# Nanobody swaps against a CoA-binding domain-containing protein

The target was a CoA-binding domain-containing protein: MKTLVIGATTNKERYAYKAIHSLVDKSHQVVAIGVKPGMALDVIIETEKLPFKGIDTVTLYINPKVQQEYYEYIVSLHPRRVIFNPGTENPEFYSILEKNNIQYEVACTLVLLATNQY

The starting nanobody, numbered sequentially along its chain, was: EVQLVESGGGLVQPGGSLRLSCAASGFTFEILEMAWYRQAPGKGRELVAGIFDTGFITYADSVKGRFTISRDNAKNTLYLQMNSLRPEDTAVYYCAALTLIRSGRLRAEMYWGQGTLVTVSS

Predicted starting complex, target first:
């Protein structure tokens, strides 16, 4: 499953970094967007909203205020689902996703991976 | 060997209180979150409350304002203070630990205790 991580970072103390590692360990394809360029594992962190193809899952590590600039972009990718990790919950975005027939899940990505629910 | 051992369950009347404890031992890996889950008869296991290594705390909506999660790092013990208990809180309560294990790459794993029964009934 191809996953877009938004809020990616090279800081190994951050949950987004840990999520990229765990996604790759479980043989998921990963693409990443963050505020600073770099690499997490072998995954390039892009700073632009690139038109990625075939995105199954978008997992969010950005707060609701930052999410506002991503609404149209994420809808344009038309993923099967968007995951809202702890601290990223956004009822406004839930409504937008529902209107566009995109599923969402309020969950910790690391827990989903650890329990084979991803 | 990794162990999570819950205690403090029991029978209590509606409106009563219980305090659950979970003693963690044998962890040589990084623990990202410790949490309480519960499972009522015939239902799936659901998150009740979690506390992350960053100090971030989450609660299920059904328990907010009534339950308090806390952690004593010195004793390696997780607590759940349950107040204003309702019959719908009846379940087996499980302690869980979300970990990162280095087995080549970093891998997220979940460890579970055996559970402690909480029954809320008049």
């Amino acid at each position: 499953m191809k996953t877009l991580v938004i809020g990616a970072t090279t800081n190994k103390e951050r949950y987004a970094y840990k999520a990229i590692h765990s996604l790759v360990d479980k043989s998921h394809q990963v693409v990443a967007i963050g505020v600073k360029p770099g690499m997490a594992l072998d995954v390039i962190i892009e700073t632009e909203k690139l038109p990625f193809k075939g995105i199954d899952t978008v997992t969010l590590y950005i707060n609701p205020k930052v999410q506002q600039e991503y609404y149209e972009y994420i809808v344009s990718l038309h993923p099967r689902r968007v995951i809202f990790n702890p601290g990223t919950e956004n009822p406004e975005f839930y409504s937008i996703l529902e209107k566009n027939n995109i599923q969402y899940e309020v969950a910790c990505t690391l827990v989903l991976l650890a329990t084979n629910q991803y | 060997e990794v162990q999570l051992v819950e205690s403090g369950g029991g029978l209590v009347q509606p409106g009563g209180s219980l305090r659950l404890s979970c003693a963690a031992s044998g962890f040589t890996f990084e623990i990202l979150e410790m949490a309480w889950y519960r499972q009522a008869p015939g239902k799936g296991r659901e998150l009740v409350a979690g506390i992350f290594d960053t100090g971030f705390i989450t609660y299920a909506d059904s328990v907010k304002g009534r339950f308090t999660i806390s952690r004593d790092n010195a004793k390696n013990t997780l607590y759940l203070q349950m107040n204003s208990l309702r019959p719908e809180d009846t379940a087996v309560y499980y302690c869980a630990a979300l970990t990162l294990i280095r087995s080549g790459r970093l891998r997220a794993e979940m460890y579970w205790g055996q559970g402690t029964l909480v029954t809320v009934s008049s």

All structures and binding outcomes here were computed predictions, not measurements from an assay.

## Round 1

With Leu32 to Asp, Phe56 to Ile, Glu109 to Trp and Met110 to Ile installed, the nanobody was predicted to be a far inferior binder, and the starting design remained the parent.

In the parent, Leu32 in CDR1 lay against the target's Tyr15 and Lys18, with a hydrogen bond from its backbone to Tyr15. Phe56 covered target Pro86 and Gly87, Met110 met target Val111 and Thr115, and Glu109 only grazed target Ala114. The variant could not be placed reliably. Putting a charge in Leu32's spot may have been costly, but that swap was not isolated.

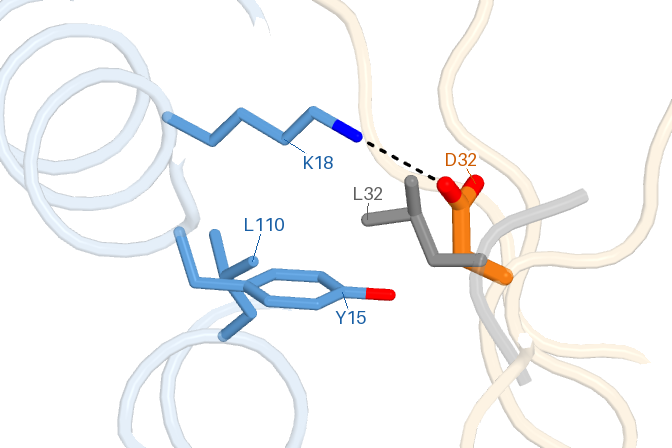
Binder Leu32 to Asp beside target Tyr15, Lys18 and Leu110, with the old side chain gray, the new one orange and target residues blue. These views use one predicted model apiece and draw its polar contacts as dashes; only those that persist from model to model count as bonds in the text.

## Round 2

The binder took on Phe56 to His and Ala108 to Pro, and the result was an improvement in predicted binding. Both swaps entered the parent.

Ala108 in CDR3 had reached only target Leu110, whereas proline also met Ser22, Leu113 and Ala114 on the target's helices. In CDR2, His56 kept the contact with target Pro86 but lost Gly87. The proline ring plausibly filled a largely nonpolar space while stiffening the loop, although the histidine may have contributed too.

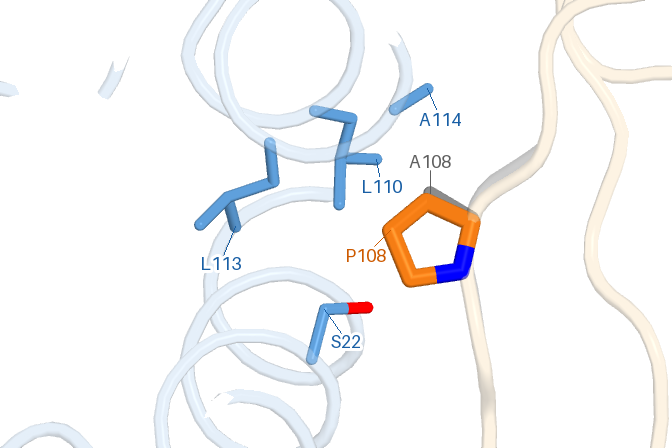
Binder Ala108 to Pro among target Ser22, Leu110, Leu113 and Ala114.

## Round 3

Carrying the binder swaps Leu98 to Val and Leu100 to Ala, the modelled complex appeared far less stable than the parent's. Neither was kept.

Within CDR3, Leu98 had rested on target Leu110 and Val111, and Leu100 on target Lys18. No dependable pose emerged for the variant. Both swaps shortened a hydrophobic side chain, so lost packing was a likely cause.

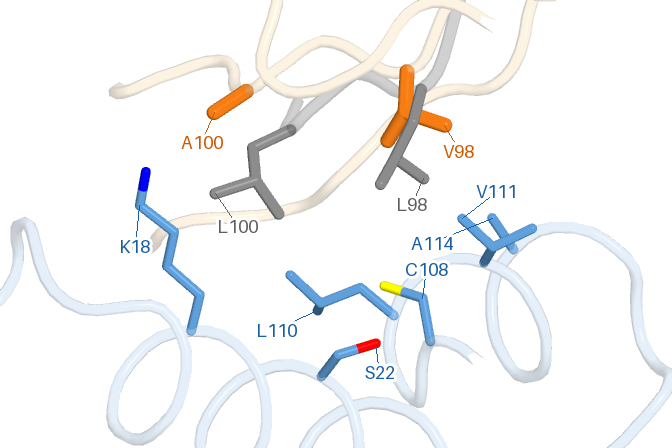
Binder Leu98 to Val and Leu100 to Ala near target Lys18, Leu110 and Val111.

## Round 4

In this model, Thr99 to Val and Leu106 to Pro appeared to leave the nanobody far worse at binding the target. The parent stood.

Thr99 had made no lasting contact, while Leu106 had leaned on target His21 and hydrogen-bonded through its backbone to target Ser22. The variant's position was uncertain. Together the swaps may have altered the shape of this parent's CDR3, but neither could be blamed individually.

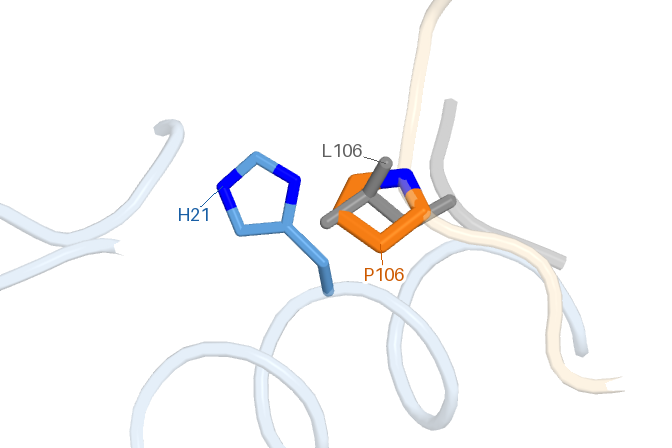
Binder Leu106 to Pro beside target His21.

## Round 5

For Phe52 to Leu, Leu98 to Ile, Arg107 to Lys and Glu109 to Asp, the predicted binding outlook was strongly negative, and all were dropped.

The parent's Phe52 in CDR2 touched target Tyr15, Pro86 and Cys108. Its Leu98 sat on target Leu110 and Val111, Arg107 lay along target Asp25, and Glu109 was peripheral. Each swap preserved charge or hydrophobic character, yet no trustworthy pose resulted, suggesting that side-chain shape mattered somewhere in the set.

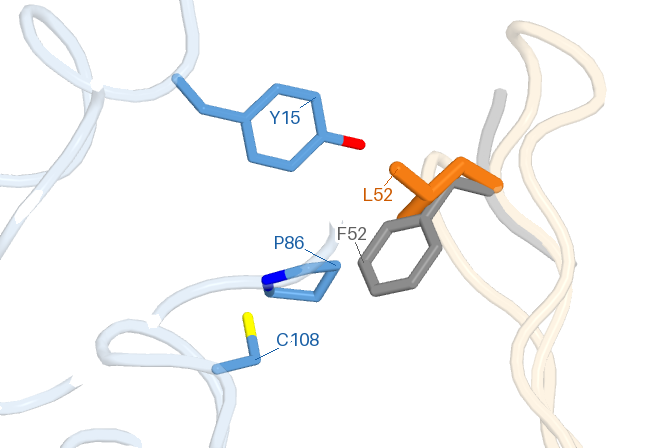
Binder Phe52 to Leu, overlaid on the parent's pose, with target Tyr15, Pro86 and Cys108.

## Round 6

Under the variant combining Glu30 to Gln, Leu98 to Val, Leu100 to Trp and Pro108 to Tyr, interaction with the target was predicted to be heavily disfavoured. The parent was retained.

Binder Glu30 had formed a salt bridge with target Lys18, which Leu100 also touched, while Leu98 and Pro108 had shared the patch around target Leu110. The new contacts could not be resolved. A shorter residue at 98 and a much bulkier one at 108 may have spoiled the fit to that patch.

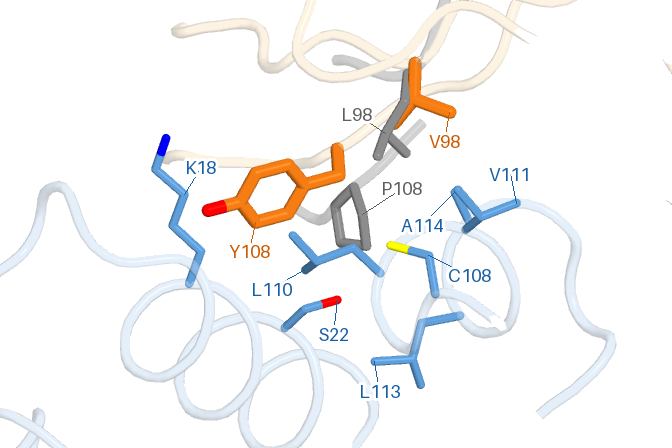
Binder Pro108 to Tyr and Leu98 to Val near target Ser22, Leu110, Val111 and Ala114.

## Round 7

With Glu33 to Lys, Asp53 to Tyr, Leu98 to Phe and Leu106 to Val installed, the design was computed to be a much poorer binder and was set aside.

In the parent, Asp53 hydrogen-bonded to target Tyr15, Leu98 met target Leu110 and Val111, Leu106 engaged target His21 and Ser22, and Glu33 skimmed target Val111. The variant found no convincing placement. Aromatic rings at 53 and 98 could have crowded the interface, though the other swaps could not be excluded.

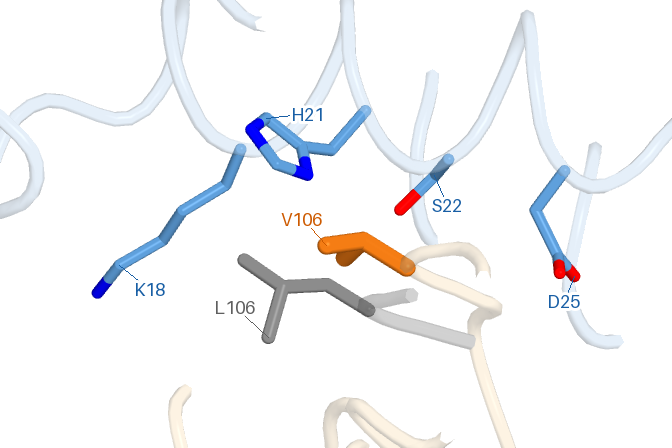
Binder Leu106 to Val, overlaid on the parent's pose, with target Lys18, His21, Ser22 and Asp25.

## Round 8

When the binder took on Glu30 to Gln and Leu100 to Asp, the result was a loss of predicted binding. The parent did not change.

Gln30 gave up the salt bridge to target Lys18, and Asp100 formed one instead. Binder Arg107 gained a salt bridge with target Asp25 but came near the like-charged target Lys26. Meanwhile Leu98 lost target Val111, Arg105 lost target Asp25, and Leu106 lost its hydrogen bond to target Ser22. The new ion pairs apparently did not compensate for these losses.

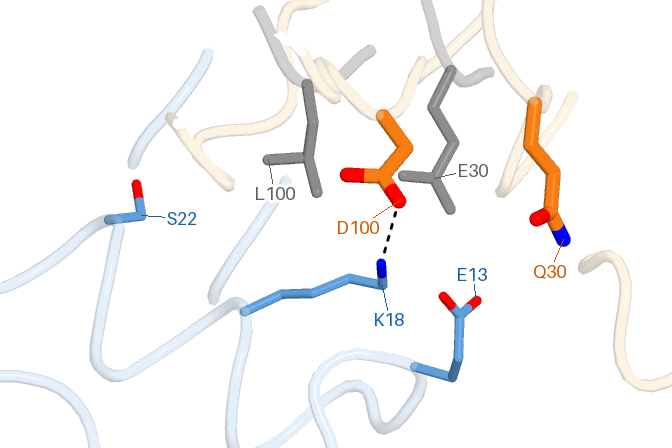
Binder Leu100 to Asp and Glu30 to Gln with target Glu13, Lys18 and Ser22.

## Round 9

Carrying Phe29 to Asp and Glu30 to Asp in the binder's CDR1, the modelled complex appeared about as stable as the parent's. The swaps were not adopted.

Position 29 had no persistent contact before or after. The shorter Asp30 no longer bridged to target Lys18, which suggested that this salt bridge was dispensable.

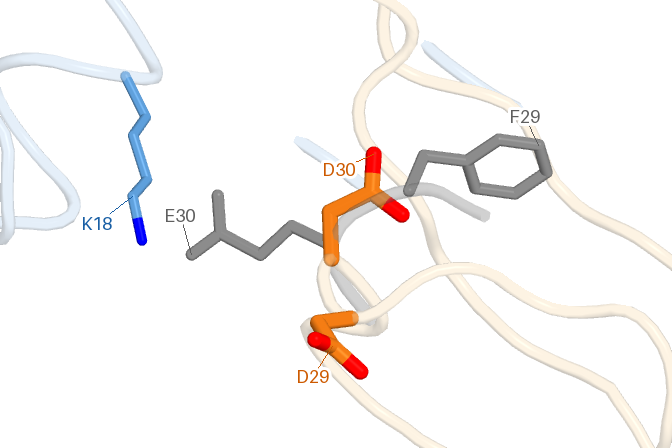
Binder Glu30 to Asp and Phe29 to Asp with target Lys18.

## Round 10

In this model, Leu32 to Glu, Glu33 to Asp, Phe52 to Ile and Arg105 to Lys left the nanobody much worse at binding. None was carried forward.

Binder Leu32 and Phe52 had both pressed against target Tyr15, Arg105 had lain across target Val24, Asp25 and Leu41, and Glu33 had been marginal. The variant had no reliable pose. As in round 1, an acid replaced Leu32, making it a suspect, though again not an isolated one.

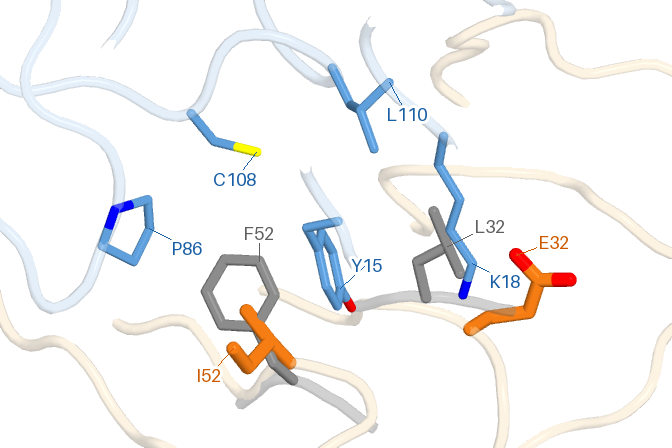
Binder Phe52 to Ile and Leu32 to Glu, overlaid on the parent's pose, with target Tyr15, Lys18 and Pro86.

## Round 11

For Phe52 to Met, Asp53 to Tyr, Leu98 to Trp and Arg105 to His, the computed binding outlook was sharply negative. The parent stayed.

These swaps replaced binder side chains facing target Tyr15, Leu110 and Asp25 all at once, and the resulting arrangement was too uncertain to read. Tryptophan may have been too large for Leu98's seat on target Leu110 and Val111, and tyrosine may not have reproduced Asp53's hydrogen bond.

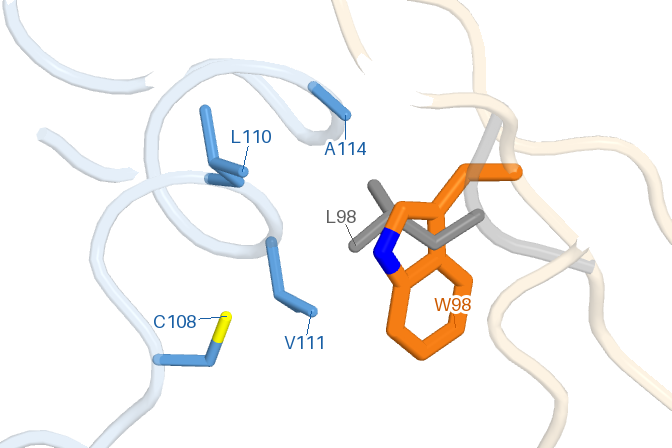
Binder Leu98 to Trp, overlaid on the parent's pose, with target Cys108, Leu110, Val111 and Ala114.

## Round 12

Under the variant with Thr99 to Val and Leu100 to Trp, interaction with the target was predicted to be favoured. It became the new parent.

Val99, like threonine, made no steady contact, and Trp100 took over the packing against target Lys18. A broad indole ring can suit both lysine's hydrocarbon stem and its charge, though the two swaps were not separated.

Elsewhere, binder Arg102 gained a salt bridge with target Glu13, and His56 a hydrogen bond to the backbone of target Gly87. Against that, binder Glu30 approached the like-charged Glu13, Leu106 lost its bond to target Ser22, and Pro108 lost target Leu113.

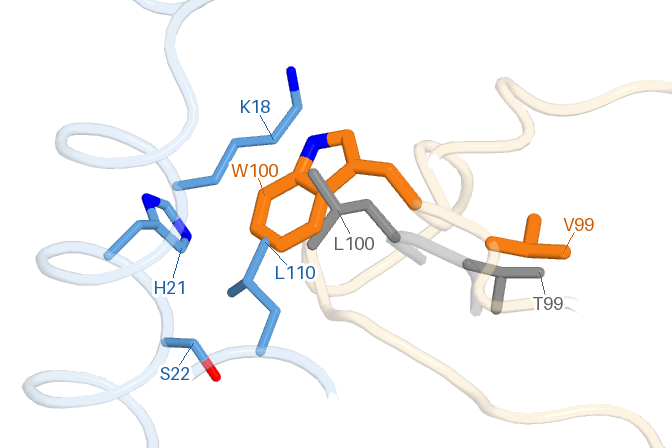
Binder Leu100 to Trp and Thr99 to Val with target Lys18, His21, Ser22 and Leu110.

## Round 13

With Leu32 to Phe, Thr54 to Leu, Leu106 to Phe and Pro108 to Lys installed, the nanobody was predicted to be a far weaker binder and was discarded.

Leu32 had fitted against target Tyr15 and Lys18, Thr54 had brushed Tyr15, Leu106 had met target His21, and Pro108 had nestled among target Ser22, Leu110 and Ala114. No clear pose was found. Every replacement was larger, so crowding was plausible, as was a penalty for lysine's charge at a mostly nonpolar patch.

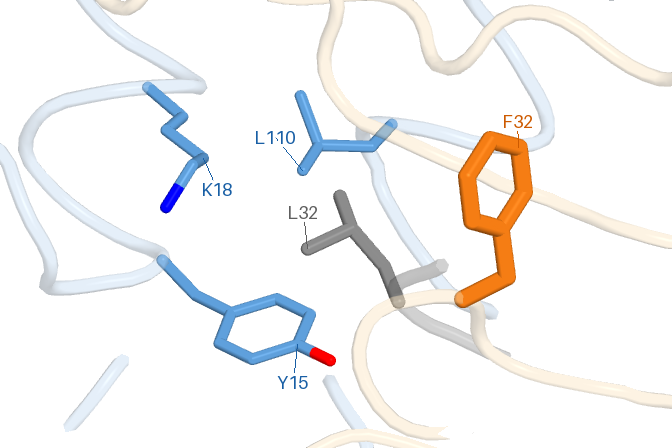
Binder Leu32 to Phe, overlaid on the parent's pose, with target Tyr15, Lys18 and Leu110.

## Round 14

The binder took on Leu106 to Pro and Glu109 to Lys, with essentially no change in predicted binding. The parent was kept.

Pro106 still rested on target His21 and added a backbone hydrogen bond to it. Lys109, like glutamate, hardly reached target Ala114. This design contained both swaps from round 4, so their effect seemed to depend on context, which now included Trp100 and Lys109.

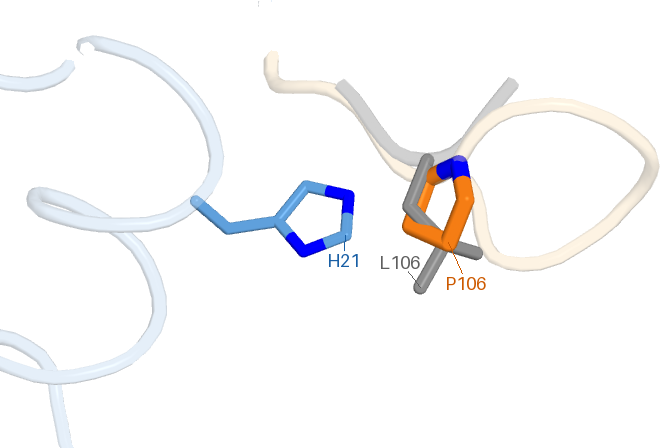
Binder Leu106 to Pro next to target His21.

## Round 15

Carrying the binder swaps Phe52 to Leu and Glu109 to Lys, the modelled complex appeared less stable than the parent's, and the pair was dropped.

Leu52 held on to target Tyr15 and Pro86 but no longer reached target Cys108. Lys109 stayed at the fringe by target Ala114. The reduced packing at 52 was a possible cause in this background.

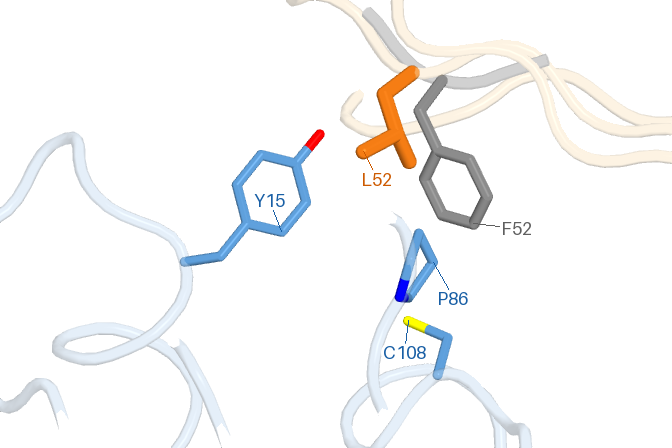
Binder Phe52 to Leu with target Tyr15, Pro86 and Cys108.

## Round 16

In this model, Asp53 to Ser and Glu109 to Lys appeared to leave the nanobody worse at binding. The parent stood.

Ser53 hydrogen-bonded to target Tyr15 through both side chain and backbone, but lacked aspartate's packing against it. Lys109 again only skirted target Ala114. Aspartate's size or charge may therefore have mattered beyond its hydrogen bond.

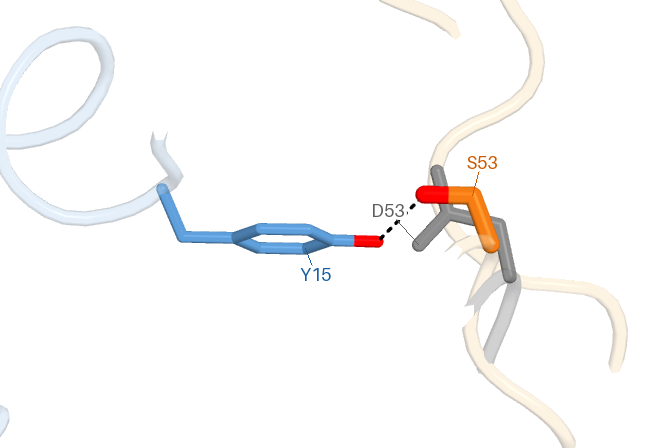
Binder Asp53 to Ser beside target Tyr15.

## Round 17

For Pro108 to Ser and Glu109 to Tyr, the predicted binding outlook was strongly negative. Neither was kept.

Ser108 made only glancing contact with target Ser22, Leu110 and Ala114, where proline had sat snugly, and Tyr109 remained marginal. Binder Arg105 also lost its packing and salt bridge with target Asp25, while Arg102 moved away from the like-charged target Lys18. A small, polar, more flexible residue at 108 probably loosened CDR3, although tyrosine's share was unknown.

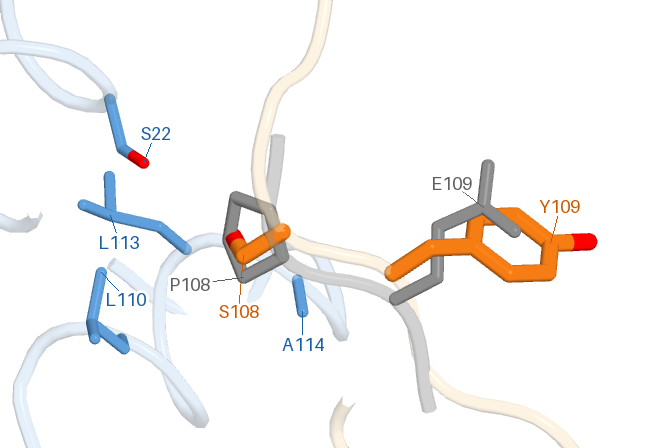
Binder Pro108 to Ser and Glu109 to Tyr with target Ser22, Leu110, Leu113 and Ala114.

## Round 18

Under the variant combining Phe29 to Asp, Phe52 to Leu, Leu106 to Pro and Glu109 to Lys, interaction with the target was predicted to be favoured. All four swaps were kept.

Asp29 made no lasting contact, Leu52 met target Tyr15 and Pro86 but lost Cys108, Pro106 stayed on target His21, and Lys109 grazed target Ala114. These contacts did not explain the gain. Each swap had earlier appeared only in neutral or poorer variants, so the benefit seemed to belong to the combination.

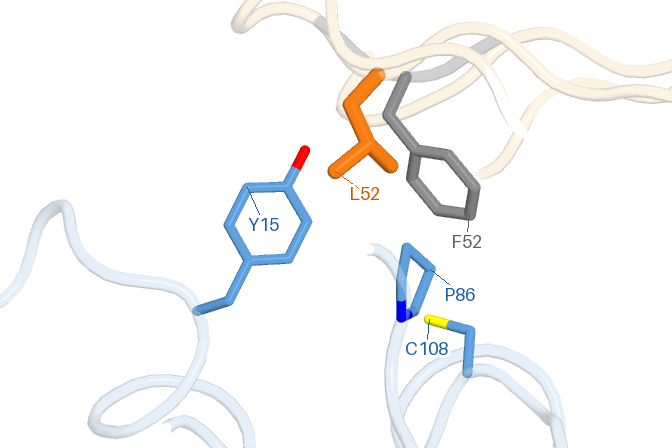
Binder Phe52 to Leu alongside target Tyr15, Pro86 and Cys108.

## The final design

Round 18 gave the best design overall, predicted to bind far better than the start and with a confidently modelled interface: EVQLVESGGGLVQPGGSLRLSCAASGFTDEILEMAWYRQAPGKGRELVAGILDTGHITYADSVKGRFTISRDNAKNTLYLQMNSLRPEDTAVYYCAALVWIRSGRPRPKMYWGQGTLVTVSS

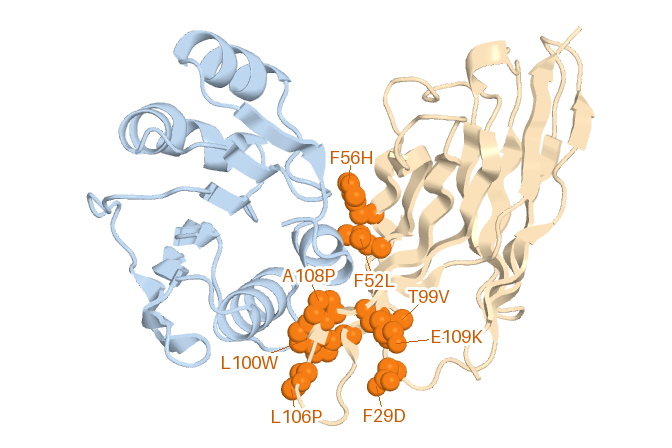
The whole final complex, with the target pale blue, the binder pale orange and side chains that differ from the start as orange spheres.

## What the target wanted

The predictions favoured close nonpolar packing on the target's helix around Leu110, Val111 and Ala114, supplied by binder Leu98, Pro108 and Met110. Every variant that replaced Leu98 or Pro108 fared far worse, though always alongside other swaps.

Around target Tyr15 and Lys18, they favoured binder Leu32, a hydrogen-bonding Asp53 and a large hydrophobic residue at 100, with tryptophan in the best design. Binder position 52 took phenylalanine or, in the final combination, leucine, and 106 took leucine or proline against target His21, depending on context. Polar contacts completed the site: binder His56 bonded to the backbone of target Gly87, and binder Arg102 and Arg105 paired with target Glu13 and Asp25, respectively.

Binder positions 29, 30 and 109 appeared more forgiving. The predictions went against variants with an acid at 32 or 100, alanine at 100, serine or tyrosine at 53, any substitute tried for Leu98, or a polar or bulky residue in place of Pro108.